# Shaping a nanobody against a heavy-metal-associated domain

The target is a heavy-metal-associated domain-containing protein from Flavobacterium, possibly just one domain of it. The site spans a lysine-rich helix, a neighboring strand and nearby loops.

Target sequence: MKKVFVFKTSVKTNRQIKFASKILAAIDSVLRVDFDPEDCDRIVRVESNKEIATKVINLFRANGLNCEELV

Starting nanobody: DVQLVESGGGLVQPGGSLRLSCAASGFPLRDATTGWFRQAPGKEREFIGAITPGSDSPFYAVSEKGRFTISRDNSKNTLYLQMNSLRPEDTAVYYCAAYIPPRNRYTHRRYWGQGTLVTVSS

Co-folded model of the target and the binder:
Amino acid sequence: MKKVFVFKTSVKTNRQIKFASKILAAIDSVLRVDFDPEDCDRIVRVESNKEIATKVINLFRANGLNCEELV
Amino acid sequence: DVQLVESGGGLVQPGGSLRLSCAASGFPLRDATTGWFRQAPGKEREFIGAITPGSDSPFYAVSEKGRFTISRDNSKNTLYLQMNSLRPEDTAVYYCAAYIPPRNRYTHRRYWGQGTLVTVSS
């Protein structure tokens, strides 16, 4: 079953969006990514059929991006 | 119609080389992050590496070190995986994948090829 995971992040600029998309490309279960850098929380929405929230958080933080799941 | 078609898989001896191709249609490769994954029998699919739009420099999974080279030919709309010094543990189905931002730079959608089998056997 597909689920959308929602994250508060530090992703704002076009360069940061390209970088975040690049590192998320390495996760095979990521089906779709939507960026909302104009949101006050700079939301990133990730669609996946697996429980990937911890993997996304760890990946973002390892690459210098703030990331926490919004539940 | 977005389509990715892998080819070039087959049987190869240990120490050998093989080049895989991924022909893309329905979008220009230069506009997408495109790359390779593989899935060995009984294992989870793992990332090998990819090339981003506007760059000719691929990036690789930390575990991949020097044996595999990714390249992109934008004029043929084809992505390549050159595999050298092959080992039996490289036996897997190899998949081409793309993240395409068709009209909205903020929405990236994942597409997969059908896969091509590589068997490395002594």
């Amino acid at each position: 079953m597909k689920k959308v995971f929602v994250f508060k992040t530090s992703v704002k600029t076009n360069r940061q969006i390209k970088f975040a998309s690049k590192i998320l490309a390495a996760i095979d279960s990521v089906l779709r990514v939507d960026f909302d850098p104009e949101d006050c929380d700079r939301i990133v929405r990730v669609e996946s059929n697996k429980e990937i929230a911890t993997k996304v958080i760890n990946l973002f933080r390892a690459n210098g991006l703030n990331c926490e799941e919004l539940v | 119609d977005v389509q990715l078609v892998e080819s070039g898989g087959g049987l190869v001896q240990p120490g050998g080389s093989l080049r895989l191709s991924c022909a893309a249609s329905g979008f220009p490769l230069r506009d997408a992050t495109t790359g390779w994954f593989r899935q060995a029998p009984g294992k989870e699919r793992e990332f090998i590496g990819a090339i981003t739009p506007g760059s000719d420099s691929p990036f690789y999974a930390v575990s991949e070190k020097g044996r595999f080279t990714i390249s992109r030919d934008n004029s043929k709309n084809t992505l390549y995986l050159q595999m050298n010094s092959l080992r039996p543990e490289d036996t897997a189905v190899y998949y081409c994948a793309a993240y395409i931002p068709p009209r909205n730079r903020y929405t990236h959608r994942r597409y997969w090829g059908q896969g091509t089998l590589v068997t490395v056997s002594s």

All structures and binding effects described here come from computation, and none has been measured. Numbering runs sequentially along each chain rather than following an antibody scheme.

At the start, the binder's CDR3 lies along target strand L31 to F35, its CDR2 meets target K22 on the helix, and its framework covers target A26 and D28. Each variant makes swaps in the template, meaning the best binder so far.

## CDR3 along the target strand

What does Y106->R/R110->S do? Binder Y106 rests against target I17, F35 and P37, while binder R110 hydrogen-bonds to the backbone of target A25 and I27. Both also pair with the strand through their own backbones.

Predicted affinity falls sharply, and the variant has no reliable pose. Losing an aromatic ring and arginine's hydrogen-bond donors together may unseat CDR3.

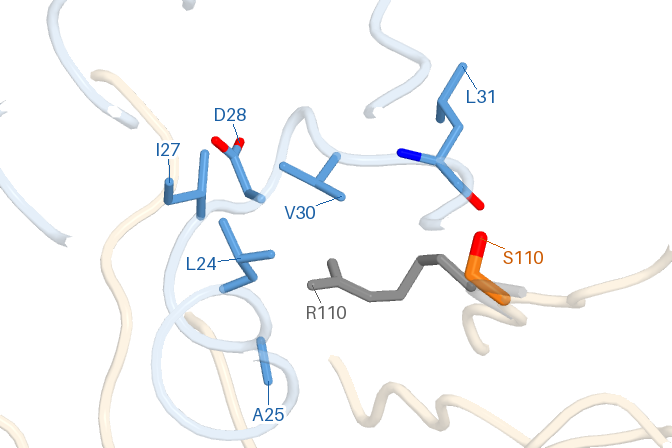
R110->S, laid onto the earlier design's pose, is shown near target A25, I27 and L31, with the old side chain gray, the new one orange and target residues blue. In every panel, a dashed line is a polar contact in that particular model; only those that persist from model to model count as bonds in the text.

How does R105->M/R110->L fare? Binder R105 hydrogen-bonds to target N14, and binder R110 holds the target backbone where the helix ends.

The pair is predicted to be very harmful, and the binder cannot be placed with confidence. Neither new side chain can donate a hydrogen bond as arginine does, and suspicion falls on R110, which the previous variant also removes.

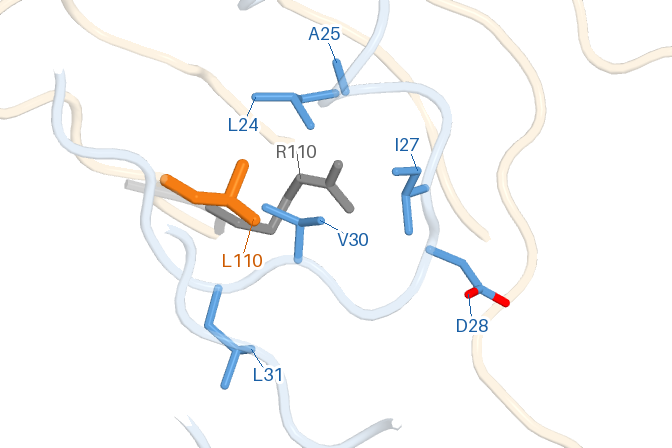
R110->L is shown near target A25, I27 and L31.

What about Y99->R/R109->K? Binder Y99 touches target A25 and V30 and hydrogen-bonds to the V30 backbone. Binder R109 lies against the like-charged target R32.

These swaps are expected to hurt, so the starting design remains the template. There is no trustworthy pose to inspect, but a charge at position 99 may sit badly among nonpolar neighbors.

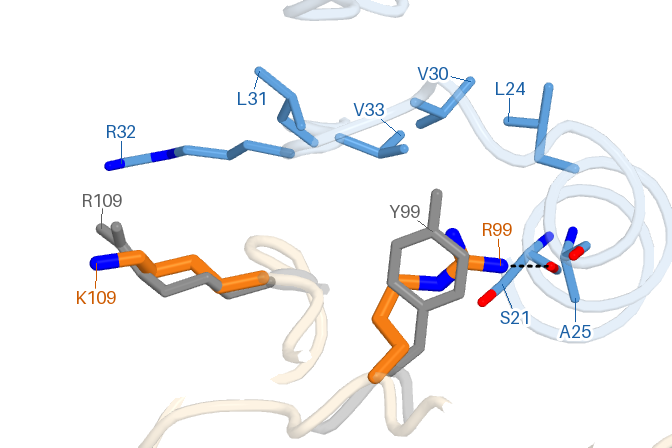
Y99->R/R109->K is shown with target A25, V30 and R32.

What comes of P28->T/H108->F? Binder P28, in CDR1, has no steady target contact. Binder H108 hydrogen-bonds to target S21 and pairs backbones with target V33.

Predicted affinity rises, and this variant becomes the template. F108 keeps the backbone pairing and settles against target I17, S21 and F35. Covering this largely nonpolar patch probably outweighs the lost hydrogen bond, although T28 may contribute too.

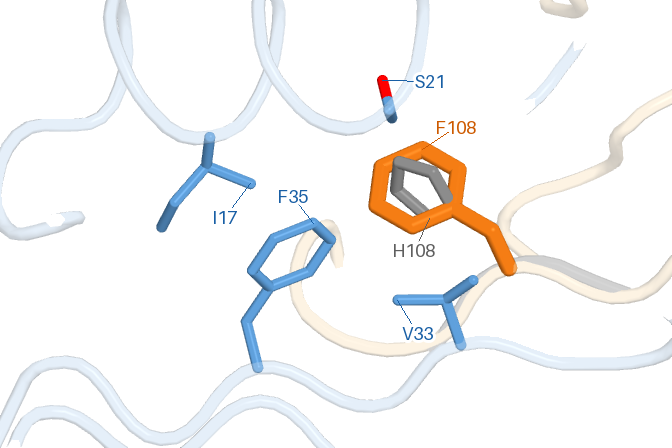
H108->F is shown with target I17, S21, V33 and F35.

## CDR2 at the helix, CDR3 at the strand

Does T52->E/G54->D make a difference? Binder T52 leans on target K22, and binder G54 makes no lasting contact.

Predicted affinity is about unchanged, and the swaps are not kept. E52 does form a salt bridge with target K22, but an exposed ion pair may barely repay the cost of displacing water.

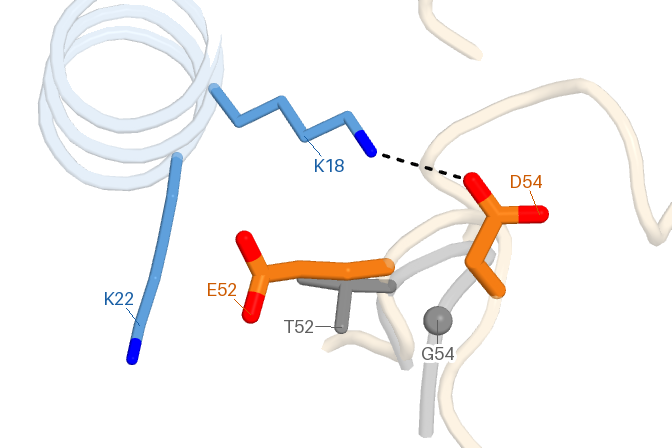
T52->E/G54->D is shown beside target K18 and K22.

What happens with G54->W/R110->Y? Binder G54 has no steady partner, whereas binder R110 now hydrogen-bonds to the backbone of target A25, I27 and D28 and lies along target L31.

The variant is predicted to destabilize the complex severely, and no dependable pose emerges. Tryptophan may crowd CDR2, but the loss of R110 is again a likely cause.

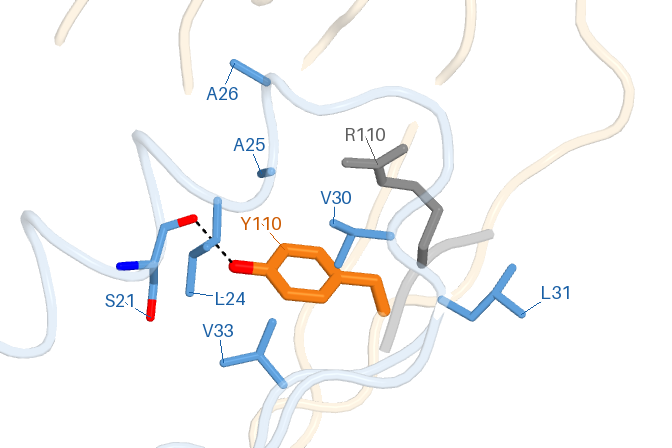
R110->Y is shown near target A25, V30 and L31.

How does the interface respond to T52->D/T107->D? Binder T52 touches target K22, and binder T107 hydrogen-bonds to target D34.

Predicted affinity falls steeply, leaving the pose uncertain. Since an acid at position 52 is tolerated in the earlier variant, the likelier problem is repulsion between binder D107 and target D34.

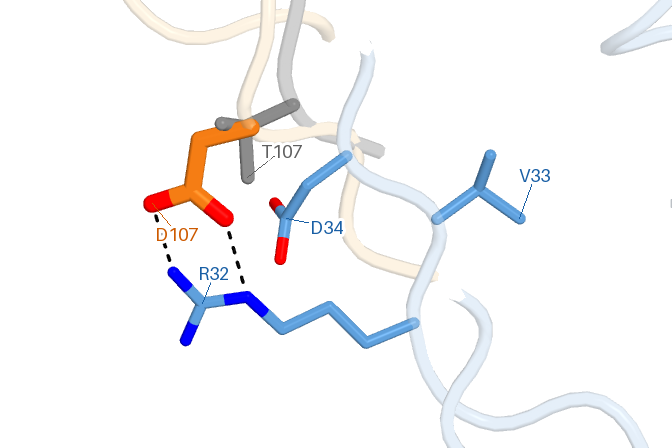
T107->D is shown with target R32, V33 and D34.

And Y106->H/F108->D? Both binder rings contact target I17 and F35, with Y106 also reaching target P37 and F108 target S21.

This combination is expected to hurt badly and gives no convincing pose, so the template stands. Presumably the nonpolar patch is poorly served by smaller polar groups, especially a carboxylate, which is costly to bury.

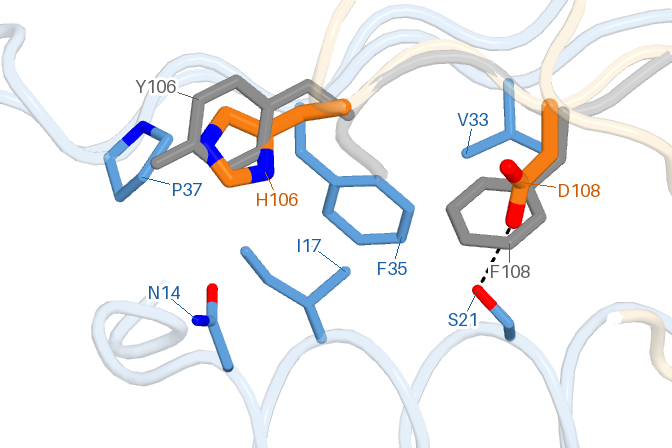
Y106->H/F108->D is shown with target I17, S21, F35 and P37.

## The helix face and its borders

What is the effect of T33->I/T52->M? Binder T33, in CDR1, only grazes target A25, and binder T52 rests on target K22.

The pair is predicted to stabilize the complex greatly and is carried forward. I33 fits against target S21 and A25, while M52 spans target K18 and K22. Binder Y99 loses a contact with target V33, as does binder F108 with target S21. Lysines have long hydrocarbon stems, so this helix may welcome nonpolar cover despite its charge, though the credit cannot be divided between the swaps.

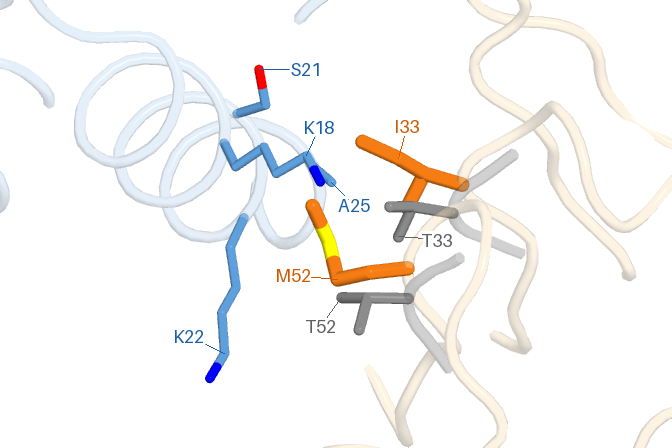
T33->I/T52->M is shown with target K18, S21, K22 and A25.

Where does R105->Q/T107->L lead? In this template, binder R105 just brushes target N14, and binder T107 hydrogen-bonds to target D34.

Predicted affinity falls. Q105 has no steady contact, and L107 lies against target R32 and D34 without the hydrogen bond. A greasy side chain probably suits these charged neighbors less well than a hydroxyl does.

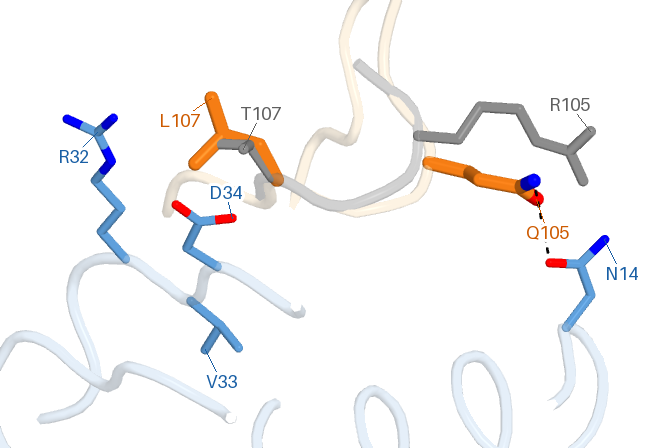
R105->Q/T107->L is shown near target N14, R32 and D34.

What follows from S55->E/Y99->L? Binder S55, in CDR2, has no regular partner. Binder Y99 contacts target A25 and V30, with a hydrogen bond to the V30 backbone.

These swaps are expected to help, and both join the template. E55 forms a salt bridge with target K18, and L99 touches target A25. Binder F108 regains target S21, while binder R110 trades its bond to the target backbone at D28 for one at V30. The gain could reflect the charge pair, the room that leucine leaves its neighbors, or both.

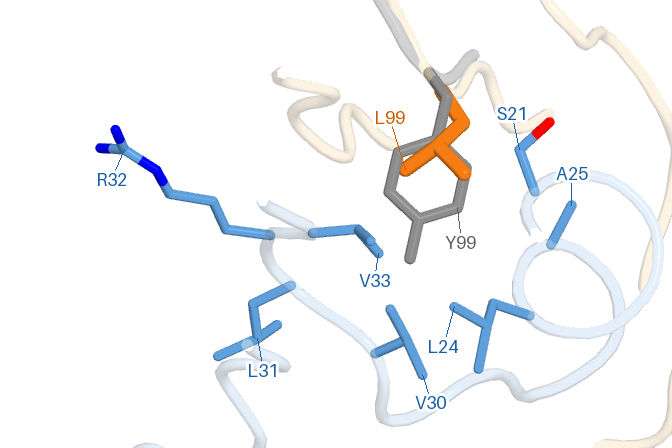
Y99->L is shown near target S21, A25 and V30.

How does I33->M/Y106->L compare? Binder I33 sits on target S21 and A25, and binder Y106 covers target I17, F35 and P37.

The variant is predicted to be harmful. M33 adds a contact with target K22, but L106 no longer reaches target I17, although it keeps the other contacts. Leucine may be too small for the surface that the ring covers.

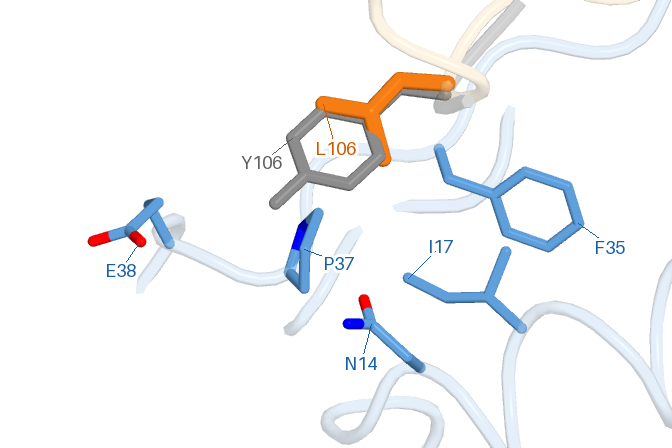
Y106->L is shown with target I17, F35 and P37.

What does I33->F/T107->N bring? Binder I33 touches target S21 and A25, while binder T107 hydrogen-bonds to target D34.

Predicted affinity falls. Yet F33 adds target K22, N107 keeps the hydrogen bond, the backbone of binder P53 bonds to target K18, and binder R110 gains packing against target A25. The contacts do not explain the loss.

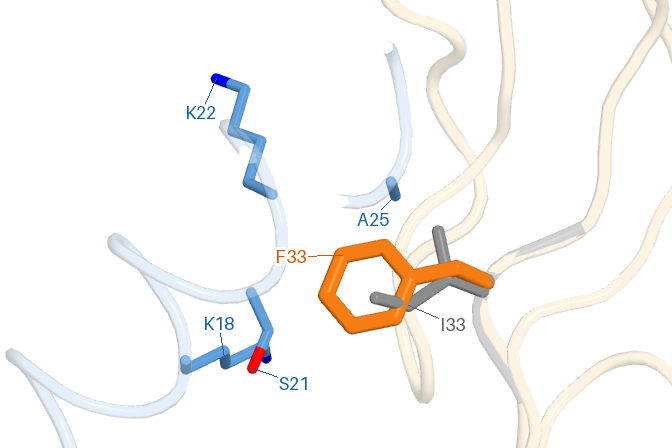
I33->F is shown with target K18, S21, K22 and A25.

What if the swaps are M52->Q/F59->Q? In CDR2, binder M52 lies across target K18 and K22, and binder F59 presses on that same K22.

They are predicted to destabilize the complex and are dropped. Both glutamines still touch target K22, Q59 hydrogen-bonds to it, and Q52 bonds to the backbone of target K18. These polar links seem a poor exchange for nonpolar cover over the lysine stems.

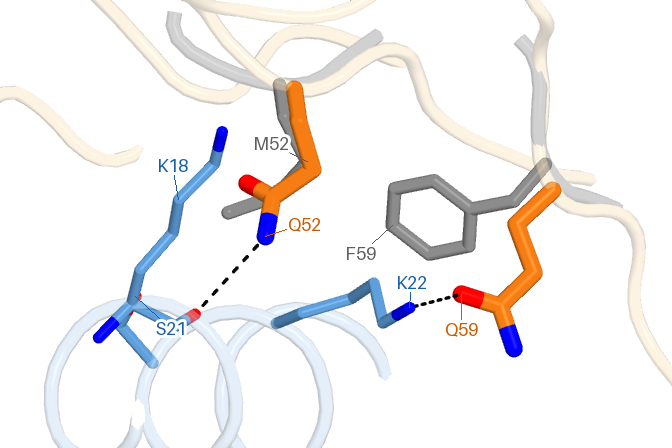
M52->Q/F59->Q is shown with target K18, S21 and K22.

## The CDR3 loop and its neighbors

Does P101->Q/P102->L matter? Neither of these binder CDR3 prolines is in steady contact with the target.

The pair is predicted to be helpful and enters the template. The new residues have no steady contacts either, though binder R110 now nestles against target A25. Proline restricts the backbone, so the loop may settle better without it, but the contacts offer little explanation.

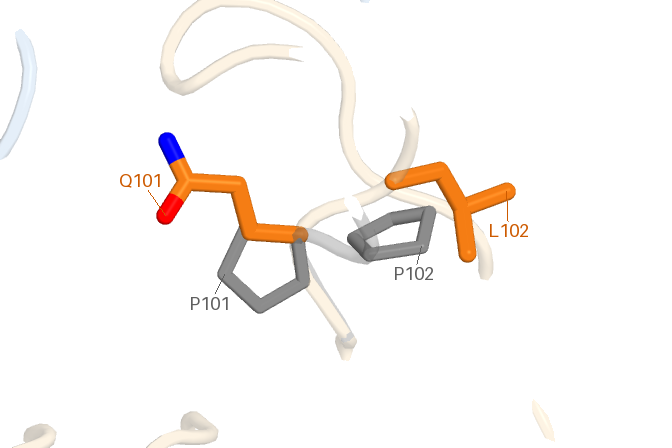
P101->Q/P102->L is shown, with no target residue close enough to draw.

How does Y106->F/R110->Y turn out? Binder Y106 covers target I17, F35 and P37. Binder R110 hydrogen-bonds to the backbone of target A25, I27 and V30 and pairs with target L31.

Predicted affinity falls a long way. F106 preserves the old contacts, but Y110 loses the bonds to target I27 and V30. In the framework, binder F37 gains target I27, while salt bridges from binder E44 to target K50 and binder R45 to target D28 disappear. Tyrosine's hydroxyl probably cannot replace arginine's spread of hydrogen-bond donors.

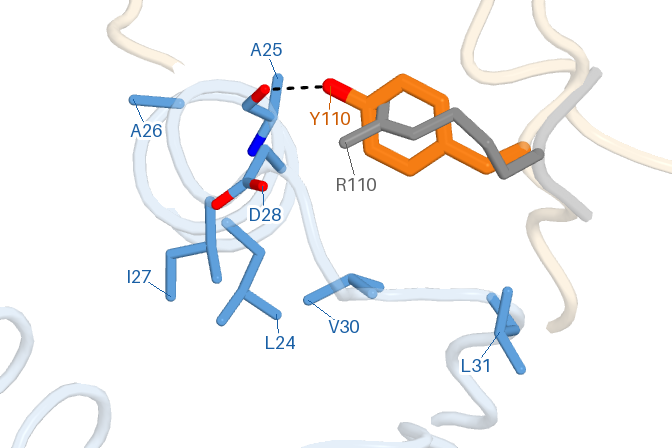
R110->Y is shown with target A25, I27, V30 and L31.

What about M52->Y/L99->W? Binder M52 contacts target K18 and K22, and binder L99 rests on target A25.

This variant is expected to hurt. W99 hydrogen-bonds to target S21 and touches target A25, V30 and V33, but Y52 retains only target K22. Binder I33 loses its helix contacts, and binder E55 its salt bridge to target K18. The larger rings may gain their places by displacing useful neighbors.

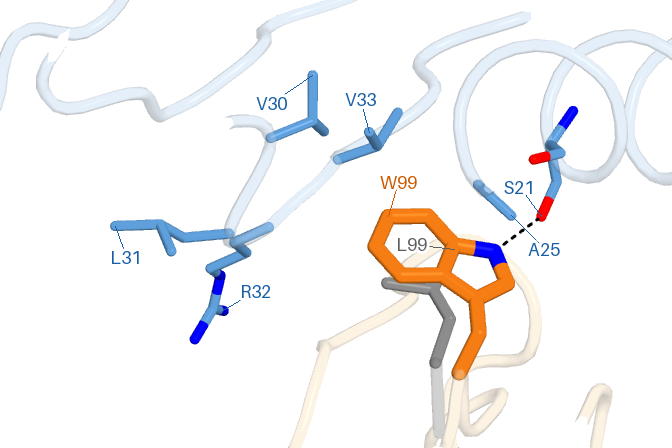
L99->W is shown with target S21, A25, V30 and V33.

What results from M52->V/R110->Y? Binder M52 spans target K18 and K22, and binder R110 grips the target backbone at A25, I27 and V30.

The swaps are predicted to destabilize the complex strongly. V52 misses target K18, and Y110 again lacks the bonds to target I27 and V30. Binder E55 switches from target K18 to K22, binder L99 picks up target S21, and binder R45 loses its salt bridge with target D28. The recurring pattern implicates position 110, although valine's short reach may add to the loss.

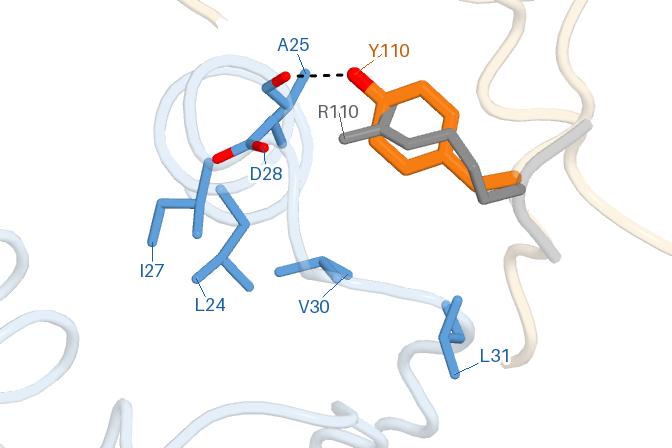
R110->Y is shown near target A25, I27, D28 and V30.

How does F108->Y/R109->K fare? Binder F108 contacts target I17, S21 and F35, while binder R109 only skims target L31 and R32.

The pair is predicted to be harmless but no improvement, so the template stays. Y108 loses target I17 but keeps the other contacts, and K109 puts a positive charge near target R32. Both swaps conserve the side chain's character, which probably explains the tolerance.

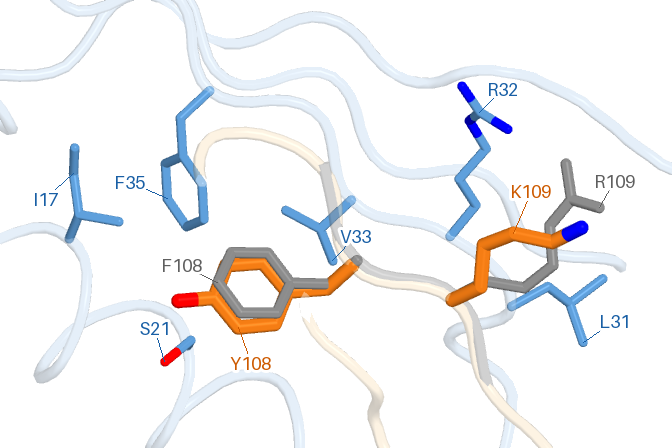
F108->Y/R109->K is shown with target I17, S21, R32 and F35.

## The whole interface

The best design carries P28->T/T33->I/T52->M/S55->E/Y99->L/P101->Q/P102->L/H108->F. Its predicted affinity is far above that of the start, and its interface is modelled with confidence.

Final nanobody: DVQLVESGGGLVQPGGSLRLSCAASGFTLRDAITGWFRQAPGKEREFIGAIMPGEDSPFYAVSEKGRFTISRDNSKNTLYLQMNSLRPEDTAVYYCAALIQLRNRYTFRRYWGQGTLVTVSS

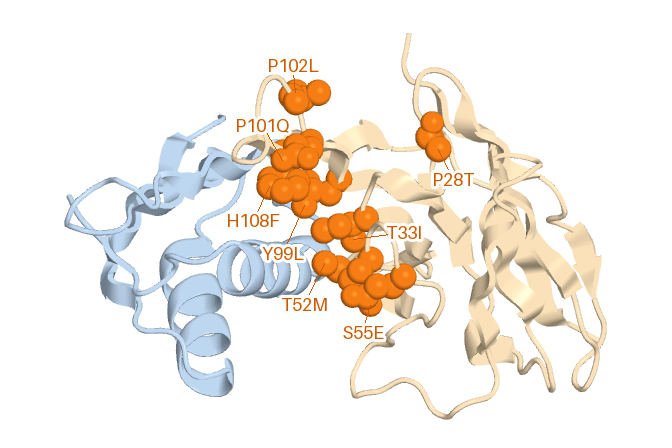
The final complex is shown with the target pale blue, the binder pale orange and the side chains that differ from the start as orange spheres.

What does this target want from a binder? Because the swaps come in pairs, each preference is an inference. The predictions favor a CDR3 paired with the target strand, with arginine at binder position 110 bonding to the backbone around the helix end. They also favor aromatic rings at binder positions 106 and 108, over the patch around target F35, and threonine at 107, facing target D34.

Along the helix, they favor moderately sized nonpolar side chains at binder I33, M52 and L99, the ring of binder F59, and binder E55 within reach of target K18. Binder Q101 and L102 are preferred to the prolines. Framework residues F37, E44, R45, F47 and W112 complete the interface, though no variant tests them.

The predictions argue against replacing binder R110, putting aspartate at 107 or 108, adding bulk to I33 or L99, and trading nonpolar cover of the target lysines for hydrogen bonds.